Engineer: The target is a LytTR family transcriptional regulator from Myxococcota.

Target sequence: MVQGDAQIHPAIDRIAIRDGARTVLVLLSDIDWIEAADYYVQLHVGARSYLHREPLRDLEARLDPQRFVRIHRSAIVALDRVVELRPSAHGDHCVRLRDGTELRLSRARRDRLRGLLATQASGGATS

Starting minibinder: PPPLSLSRSQFRLLVMFHRVVRRHRGDEAADESAERAVRLLAGRASEEEFERVMRRLMREVAAQ

Folding the sequences together gives this model.
Amino acid sequence: MVQGDAQIHPAIDRIAIRDGARTVLVLLSDIDWIEAADYYVQLHVGARSYLHREPLRDLEARLDPQRFVRIHRSAIVALDRVVELRPSAHGDHCVRLRDGTELRLSRARRDRLRGLLATQASGGATS
Amino acid sequence: PPPLSLSRSQFRLLVMFHRVVRRHRGDEAADESAERAVRLLAGRASEEEFERVMRRLMREVAAQ
């Protein structure tokens, strides 16, 4: 049972990226979606992207699962960027983001994404 | 300087380049070569130039 005194949840609010000798900070709130291949991810921020060396599963573990959700083995999306789920062939779905990007949604991950989106859509936060 | 920005096709080429260098020269060389390639090309080369240069670098690594 999780008990709430062990650690203040530091909001991870940015990702530190190595760029030679310097560190560049990318705000999580700016990220639309994350693409992965091998040990690299690409953080998509509007028309820009940022290369970061970290396996997707390790990065996923550091993200708030109420804000970022894995939609297939090589992609995580920011929930507040999702504007549409639509069916595609053979029971699969596509996720469309605010900027027009369309991404495949694996069948196994569909119900969780729908549940999270329904919560976002019905909730407005109470003040 | 601003952080590196890659299109999706450029990202895949970079990953391919990293794999080629890693195979021939090991992990550290692959990381360094990929970082240098991105610093030289990202945001500065057209899609066609990026691909041409990356494929040339892969050939040069494989030829050594």
């Amino acid at each position: 049972m999780v008990q709430g005194d062990a650690q203040i949840h530091p909001a991870i609010d940015r990702i530190a990226i190595r760029d030679g000798a310097r560190t560049v900070l990318v705000l999580l709130s700016d990220i639309d979606w994350i693409e992965a291949a091998d040990y690299y991810v690409q953080l998509h921020v509007g028309a820009r992207s940022y290369l970061h060396r970290e396996p997707l599963r390790d990065l996923e573990a550091r993200l708030d699962p109420q804000r970022f959700v894995r939609i297939h083995r090589s992609a995580i999306v920011a929930l507040d960027r999702v504007v549409e789920l639509r069916p595609s062939a053979h029971g699969d779905h596509c996720v469309r983001l605010r900027d027009g990007t369309e991404l495949r949604l694996s069948r196994a991950r569909r119900d969780r994404l729908r549940g999270l989106l329904a919560t976002q859509a019905s909730g407005g936060a109470t003040s | 300087p601003p952080p590196l920005s890659l299109s999706r096709s450029q990202f895949r080429l970079l990953v391919m380049f990293h794999r080629v260098v890693r195979r021939h020269r090991g992990d550290e060389a692959a990381d360094e070569s990929a970082e240098r390639a991105v610093r030289l090309l990202a945001g500065r080369a057209s899609e066609e130039e990026f691909e041409r240069v990356m494929r040339r670098l892969m050939r040069e690594v494989a030829a050594q």

Analyst: Every structure and every effect on binding here is a computational prediction, not a measurement.

Engineer: The first step is p.His18Arg, in the binder's first helix, where histidine rests against the target's Tyr40. Real talk, is that bad news for binding?

Analyst: Yes, predicted binding suffers, and the variant has no reliable placement on the target. A compact ring may suit Tyr40 better than a long, charged chain. The starting design remains the current lead.

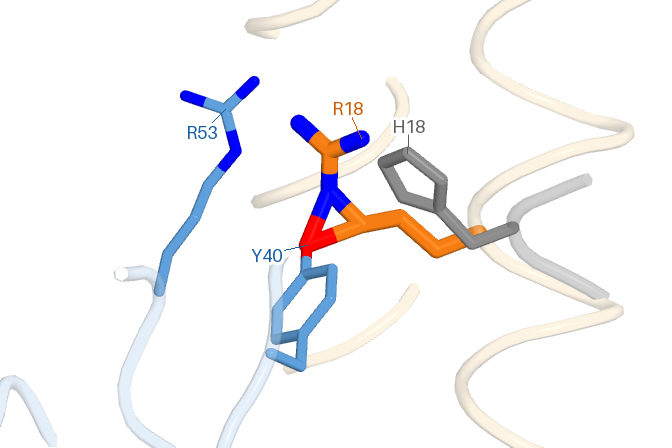
Substitution p.His18Arg near target Tyr40 and Arg53, with the old side chain gray, the new one orange and target residues blue. Dashes in these pictures mark polar contacts in a single prediction; the text goes by what most predictions agree on, which may be fewer bonds.

Engineer: Binder Phe11, in the same helix, lies against target Glu35, Ala36, Ala37, Tyr40, Val41, Gln42 and Leu51. What's your best estimate for p.Phe11Asp: stronger, weaker or preserved binding?

Analyst: Weaker, by this estimate, with no dependable binding position, so it is dropped. Aspartate probably leaves this broad patch unfilled and puts a negative charge near target Glu35.

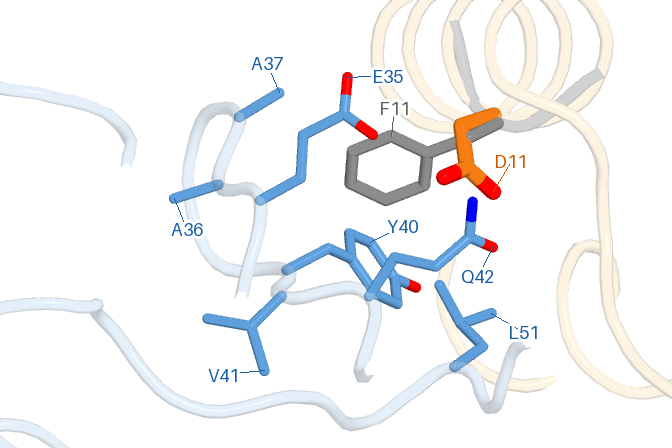
Substitution p.Phe11Asp, overlaid on the earlier pose, with target Ala37, Tyr40 and Leu51.

Engineer: Next come p.Arg8Leu, p.Arg19Gly and p.Ala34Glu. Arg8 touches target Trp33 and forms a salt bridge with Glu35, Arg19 pairs with target Asp38, and Ala34, in the second helix, grazes target Tyr40. Say whether they hurt or help.

Analyst: They hurt predicted binding and are discarded. No convincing complex emerges. Removing two charge pairs is a plausible cause, and glycine can destabilize a helix, but the effects can't be separated.

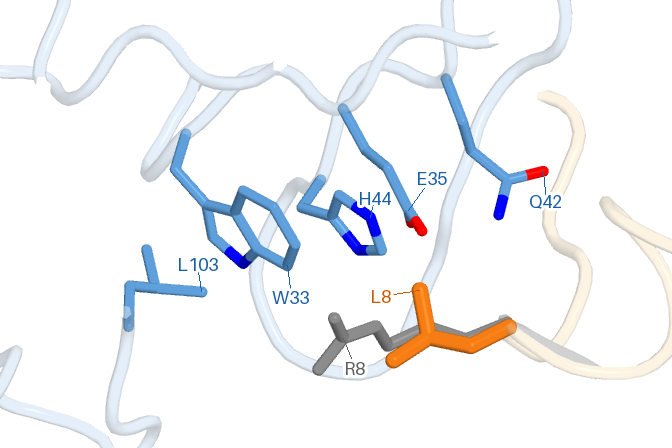
Substitution p.Arg8Leu, overlaid on the earlier pose, with target Trp33 and Glu35.

Engineer: Pro2, in the binder's opening loop, only brushes target Asp19 and Arg22. Could p.Pro2Gly give a tighter hold?

Analyst: No, the modelled hold stays similar, and the current lead stands. Glycine just grazes target Arg48, so one marginal contact seems to replace another.

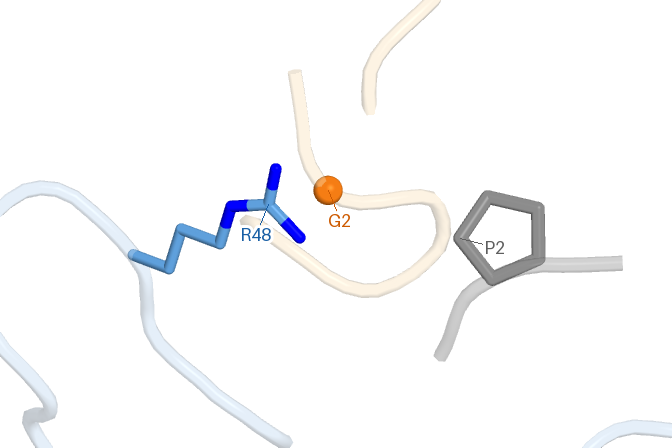
Substitution p.Pro2Gly near target Arg48, with the old binder overlaid on the new pose.

Engineer: Take p.Pro2Asn with p.Ser5Glu, whose serine lightly touches target Arg48 and Ser49 from the same loop. Bad news for binding?

Analyst: No, good news: predicted binding rises sharply, and this becomes the current lead. Glu5 lies against target Arg48 and forms a salt bridge, while Asn2 only skims Arg48 and Tyr50. Binder Leu4 also gains a backbone-to-backbone hydrogen bond with target Leu51. The loop seems better fastened along that strand, though neither substitution earns the credit alone.

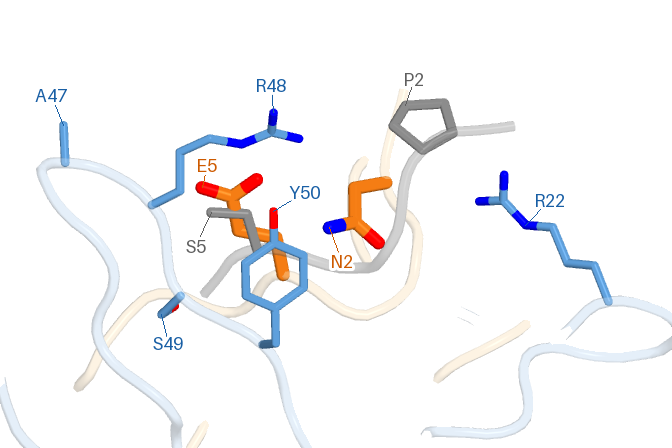
Substitutions p.Ser5Glu and p.Pro2Asn with target Arg48, Ser49 and Tyr50.

Engineer: Now p.Leu4Tyr, p.Glu5Ser and p.Val38Ile. Besides its backbone bond, Leu4 nestles against target Ile17, Asp19 and Val24. Glu5 pairs with target Arg48, and Val38, in the second helix, touches target Leu51. What's your estimate?

Analyst: Much weaker, by this estimate, with no trustworthy placement, so none is kept. Serine cannot make the salt bridge, and the larger side chains may crowd their sites.

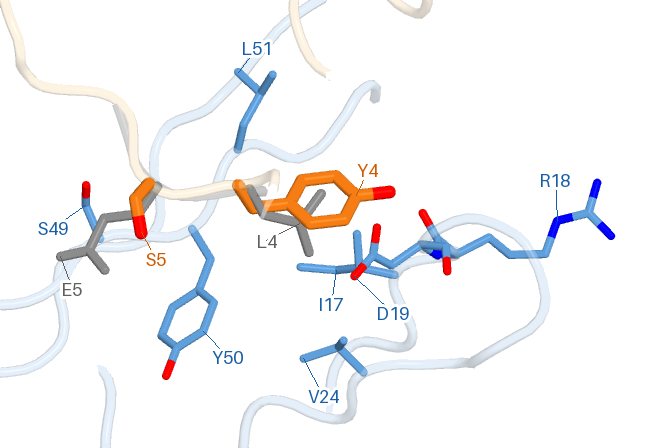
Substitutions p.Leu4Tyr and p.Glu5Ser, overlaid on the earlier pose, with target Ile17, Val24 and Ser49.

Engineer: Arg8 now lies against target Trp33 and His44 while pairing with Glu35, and binder Leu14 touches target Leu51. Do p.Arg8Asn and p.Leu14Trp hurt or help?

Analyst: They hurt badly in the prediction and are set aside. The complex becomes uncertain. Asparagine lacks arginine's reach and charge, and tryptophan may be too bulky; either could be responsible.

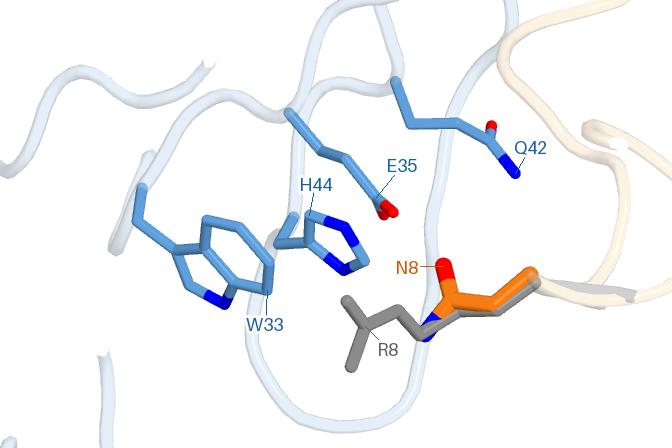
Substitution p.Arg8Asn, overlaid on the earlier pose, with target Trp33, Glu35 and His44.

Engineer: Could p.Arg8Tyr, p.Phe11Tyr and p.Val38Lys tighten the hold? They replace the partner of target Glu35, the ring on the patch around Tyr40, and a contact with Leu51.

Analyst: No, a looser hold is predicted, so the current lead stays. The binder sits differently, and none of the new residues keeps a consistent target contact. Losing a salt bridge while adding polar groups to nonpolar contacts may disfavor the earlier arrangement.

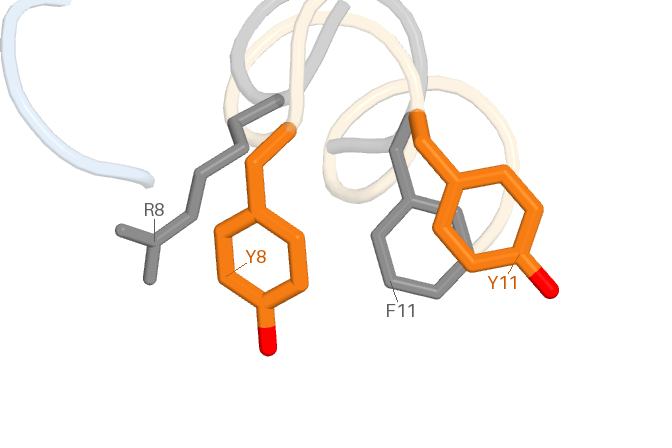
Substitutions p.Phe11Tyr and p.Arg8Tyr, with the old binder overlaid on the new pose and no target residue close enough to draw.

Engineer: Consider p.Glu5Asp, p.Leu14Phe and p.Ser33Ala. Glu5 pairs with target Arg48, Leu14 meets target Leu51, and Ser33, in the second helix, has no lasting contact. Is this bad news?

Analyst: No, predicted binding rises, and all three enter the current lead. Asp5 loses the salt bridge but lies against target Arg48 and Ser49, hydrogen bonding to Ser49's backbone and side chain. Phe14 reaches target Tyr40 as well as Leu51, while Ala33 still makes no regular contact. The shorter acid and broader ring may both fit better, but neither is isolated.

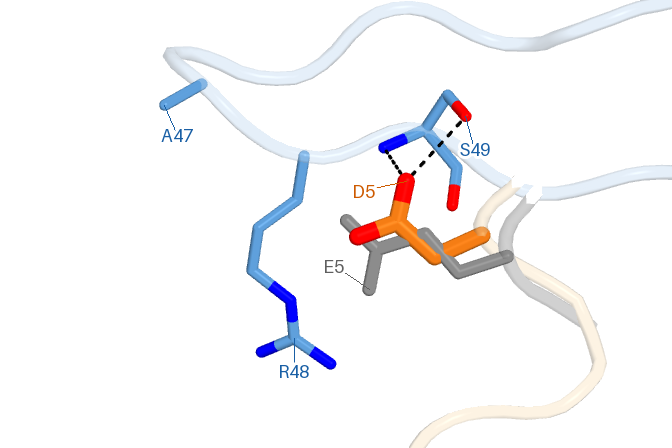
Substitution p.Glu5Asp with target Arg48 and Ser49.

Engineer: What's your estimate for p.Asp5Phe, p.Phe11Met and p.Asp31Glu? Asp5 bonds to target Ser49, Phe11 covers its broad patch, and Asp31, in the second helix, forms a salt bridge with target Arg53.

Analyst: Far weaker, by this estimate, and they are dropped. There is no credible binding position. Glutamate preserves the charge, so the likelier causes are losing Asp5's hydrogen bonds or Phe11's flat ring.

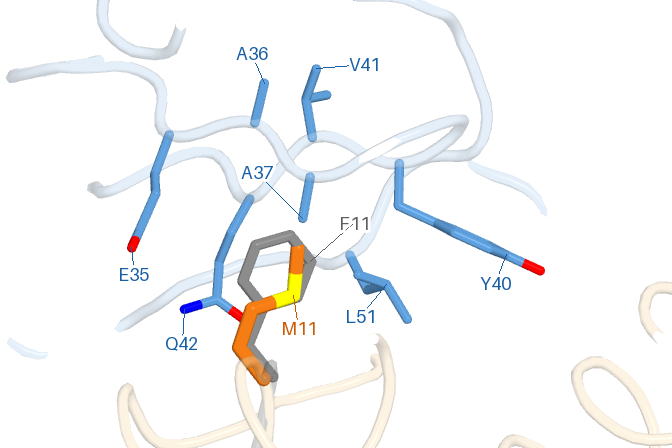
Substitution p.Phe11Met with target Ala37, Tyr40 and Leu51.

Engineer: Then p.Asp5Glu, p.Phe11Ala and p.Phe14Leu change the partner of target Ser49 and both rings touching target Tyr40 and Leu51. Hurt or help?

Analyst: They hurt predicted binding greatly, leave the placement unresolved and aren't kept. Glu5 and Leu14 both belonged to an earlier lead, so suspicion falls on Ala11, whose methyl group could fill little of the ring's space.

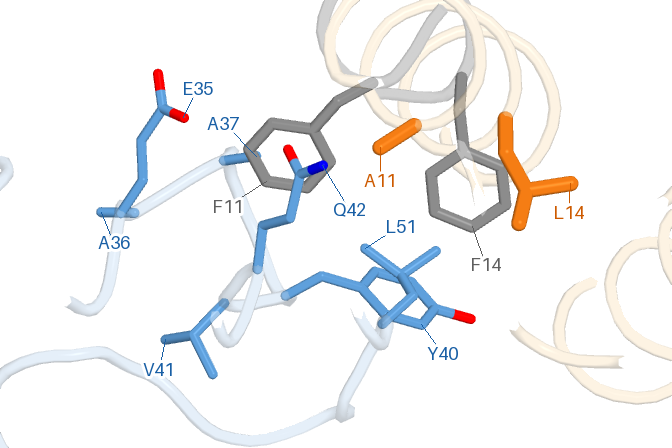
Substitutions p.Phe11Ala and p.Phe14Leu with target Tyr40, Gln42 and Leu51.

Engineer: Binder Leu6 makes backbone hydrogen bonds to target Gln42 and Ser49, and Phe11 also touches Gln42 within its patch. Could p.Leu6Asn with p.Phe11Leu give a tighter hold?

Analyst: No, a much looser hold is expected, with no reliable complex, so the current lead stays. Being nonpolar may not be enough at position 11, though Asn6 could also unsettle the loop.

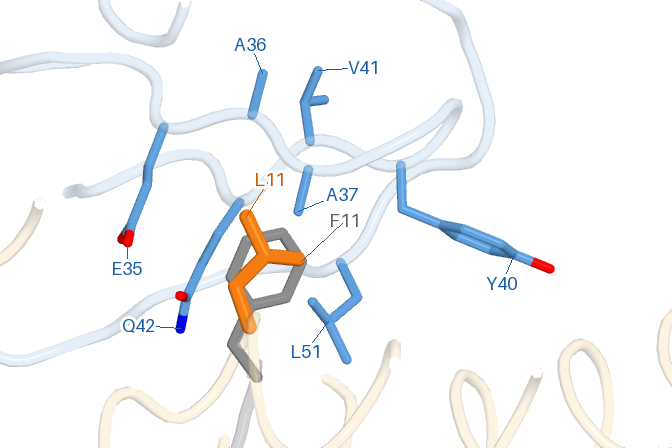
Substitution p.Phe11Leu with target Ala37, Tyr40 and Gln42.

Engineer: Now p.Phe11Ala comes with p.Arg22Met and p.Asp31Ser. Besides Phe11's patch, that involves binder Arg22, resting on target Tyr39, and Asp31, paired with target Arg53. Bad news?

Analyst: Yes, predicted binding suffers heavily, and these are discarded. The binder finds no clear position. Removing the ring and a salt bridge together could explain it, so this says little about Met22.

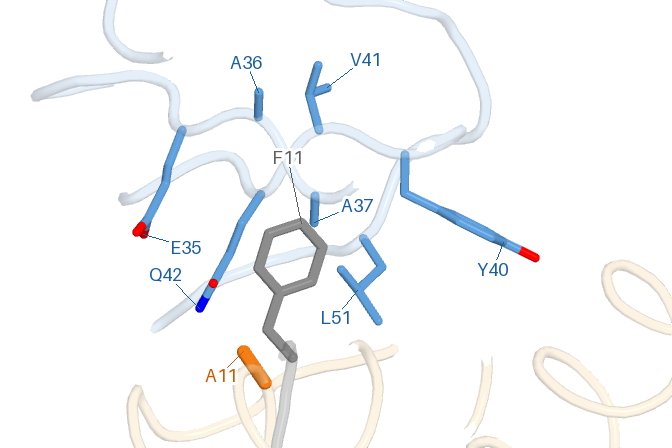
Substitution p.Phe11Ala with target Ala37, Tyr40 and Leu51.

Engineer: Binder Ala34 has no consistent target contact in the current lead. What's your estimate for p.Ala34Leu?

Analyst: Much weaker, by this estimate, so alanine stays. Leu34 reaches target Tyr40, and binder Arg12 gains a salt bridge with target Glu35. But Phe14 loses target Tyr40, Asp5 loses a hydrogen bond to Ser49, and Leu4 loses Asp19. The added bulk probably shifts the binder off more useful contacts.

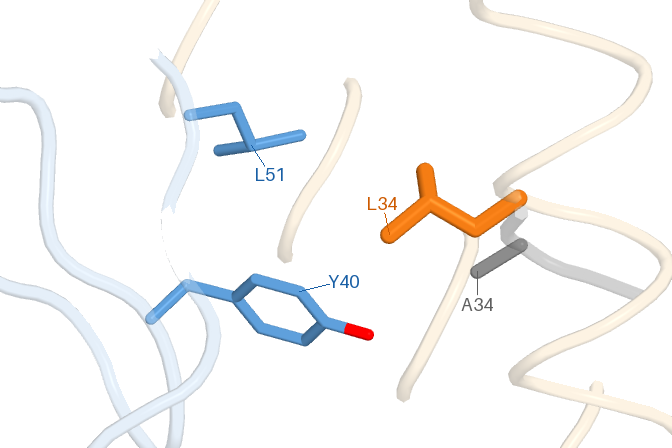
Substitution p.Ala34Leu with target Tyr40 and Leu51.

Engineer: Pro3, in the opening loop, scarcely touches target Asp19. Does p.Pro3Ser hurt or help?

Analyst: Neither, in the prediction, and it isn't adopted. Ser3 grazes target Asp19, Arg22 and Tyr50. Binder Val15 gains contact with target Tyr40, while Leu4 loses Ile17, Asp19 and Tyr50. The contacts don't explain why those losses cost so little.

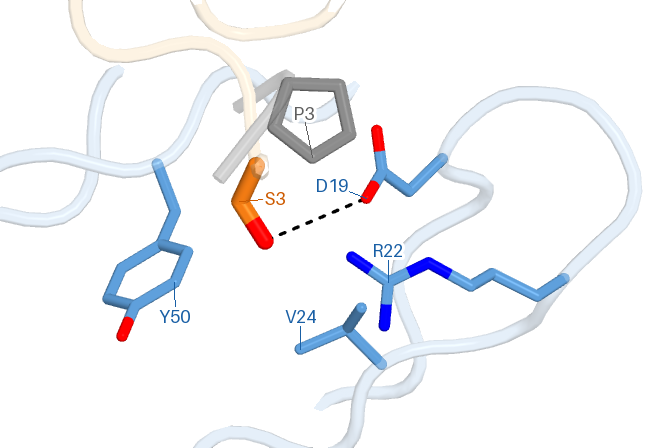
Substitution p.Pro3Ser near target Asp19, Arg22 and Tyr50, with the old binder overlaid on the new pose.

Engineer: Asp27, in the binder's second helix, only brushes target Tyr39. Could p.Asp27Met tighten the hold?

Analyst: Yes, a tighter hold is predicted, making this the current lead. Met27 settles against target Tyr39, binder Val15 gains contact with Tyr40, and binder Arg22 gains a salt bridge with target Asp38. A flexible, nonpolar chain probably suits the tyrosine ring better than a short acid.

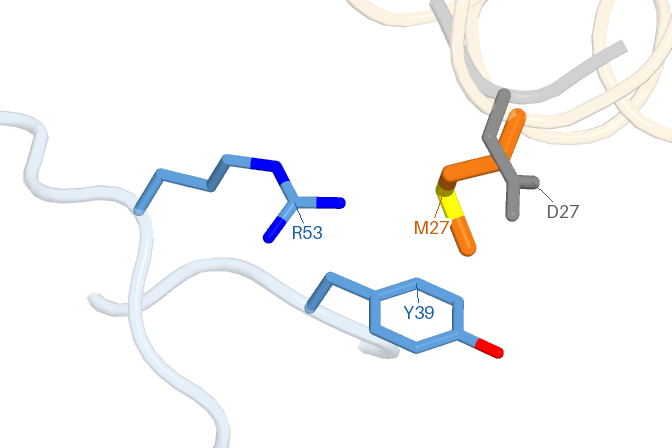
Substitution p.Asp27Met with target Tyr39 and Arg53.

Engineer: What about p.Leu6Gly, at the loop residue whose backbone bonds to target Gln42 and Ser49? Bad news?

Analyst: Yes, modelled binding suffers, and leucine stays. Gly6 keeps no stable target contact, and binder Leu4 loses target Ile17, Asp19 and Val24. Glycine has the same backbone groups, so its extra flexibility may be what loosens the loop.

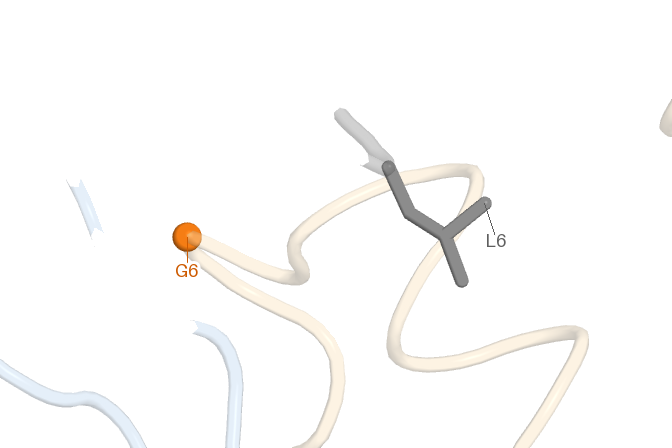
Substitution p.Leu6Gly, with the old binder overlaid on the new pose and no target residue close enough to draw.

Engineer: Binder Arg22 pairs with target Asp38 and leans on Tyr39. What's your estimate for p.Arg22Lys?

Analyst: Binding is preserved, by this estimate, and the current lead keeps arginine. Lys22 lacks the salt bridge but rests on target Tyr39 and hydrogen bonds to it. Binder His18 gains target Tyr39 while Val15 loses Tyr40, so the exchanges seem to balance.

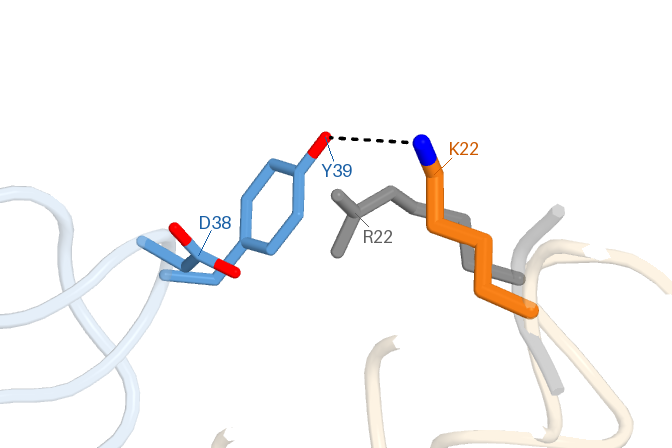
Substitution p.Arg22Lys with target Asp38 and Tyr39.

Engineer: Arg12, in the binder's first helix, now hardly touches target Glu35. Does p.Arg12Phe hurt or help?

Analyst: Neither, as predicted, so it isn't carried forward. Phe12 lies against target Glu35 and Ala37, perhaps too near the interface's edge to matter.

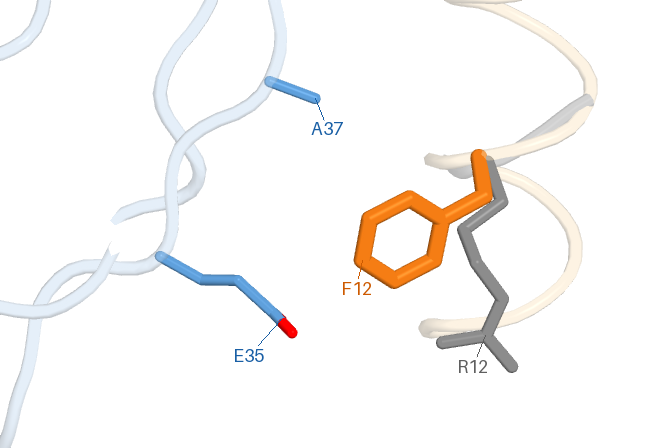
Substitution p.Arg12Phe with target Glu35 and Ala37.

Engineer: Which design is best overall?

Analyst: The one carrying p.Pro2Asn, p.Ser5Asp, p.Leu14Phe, p.Asp27Met and p.Ser33Ala. It is predicted to bind far better than the start, with a confidently modelled interface.

Its sequence: PNPLDLSRSQFRLFVMFHRVVRRHRGMEAADEAAERAVRLLAGRASEEEFERVMRRLMREVAAQ

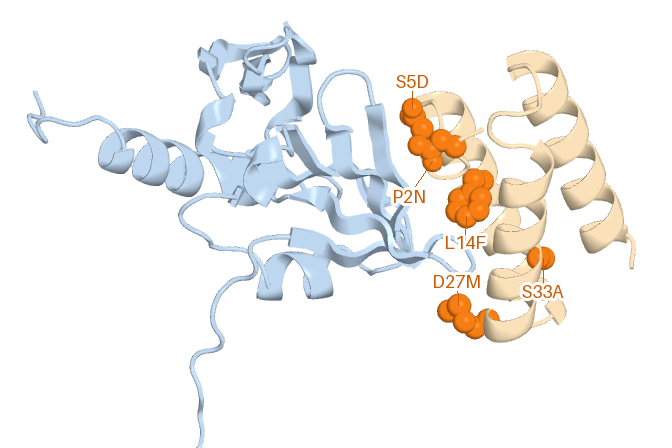
The whole final complex, with the target pale blue, the binder pale orange and side chains that differ from the start as orange spheres.

Engineer: So what does this target want from a binder?

Analyst: The predictions favor nonpolar cover for target Tyr39, Tyr40 and Leu51, supplied by binder Phe11, Phe14, Val15, His18 and Met27. Every variant replacing Phe11 fares worse, although only aspartate appears as a lone change.

They also favor an opening loop fastened along the target's strand, with Leu4 against Ile17 and Val24, an acid at position 5 beside Arg48 and Ser49, and backbone bonds from Leu4 and Leu6.

Around that core, the modelled interface pairs charges: binder Arg8 with target Glu35, binder Arg19 and Arg22 with target Asp38, binder Asp31 with target Arg53, and binder Glu35 with target Arg18. Their individual worth is mostly unresolved, and lysine serves about as well at 22.

Binder positions 2, 3 and 12 tolerate the single changes seen. The predictions argue against glycine at 6, arginine at 18, losing phenylalanine at 11, and bulk at 34, where a new contact comes at the expense of existing ones.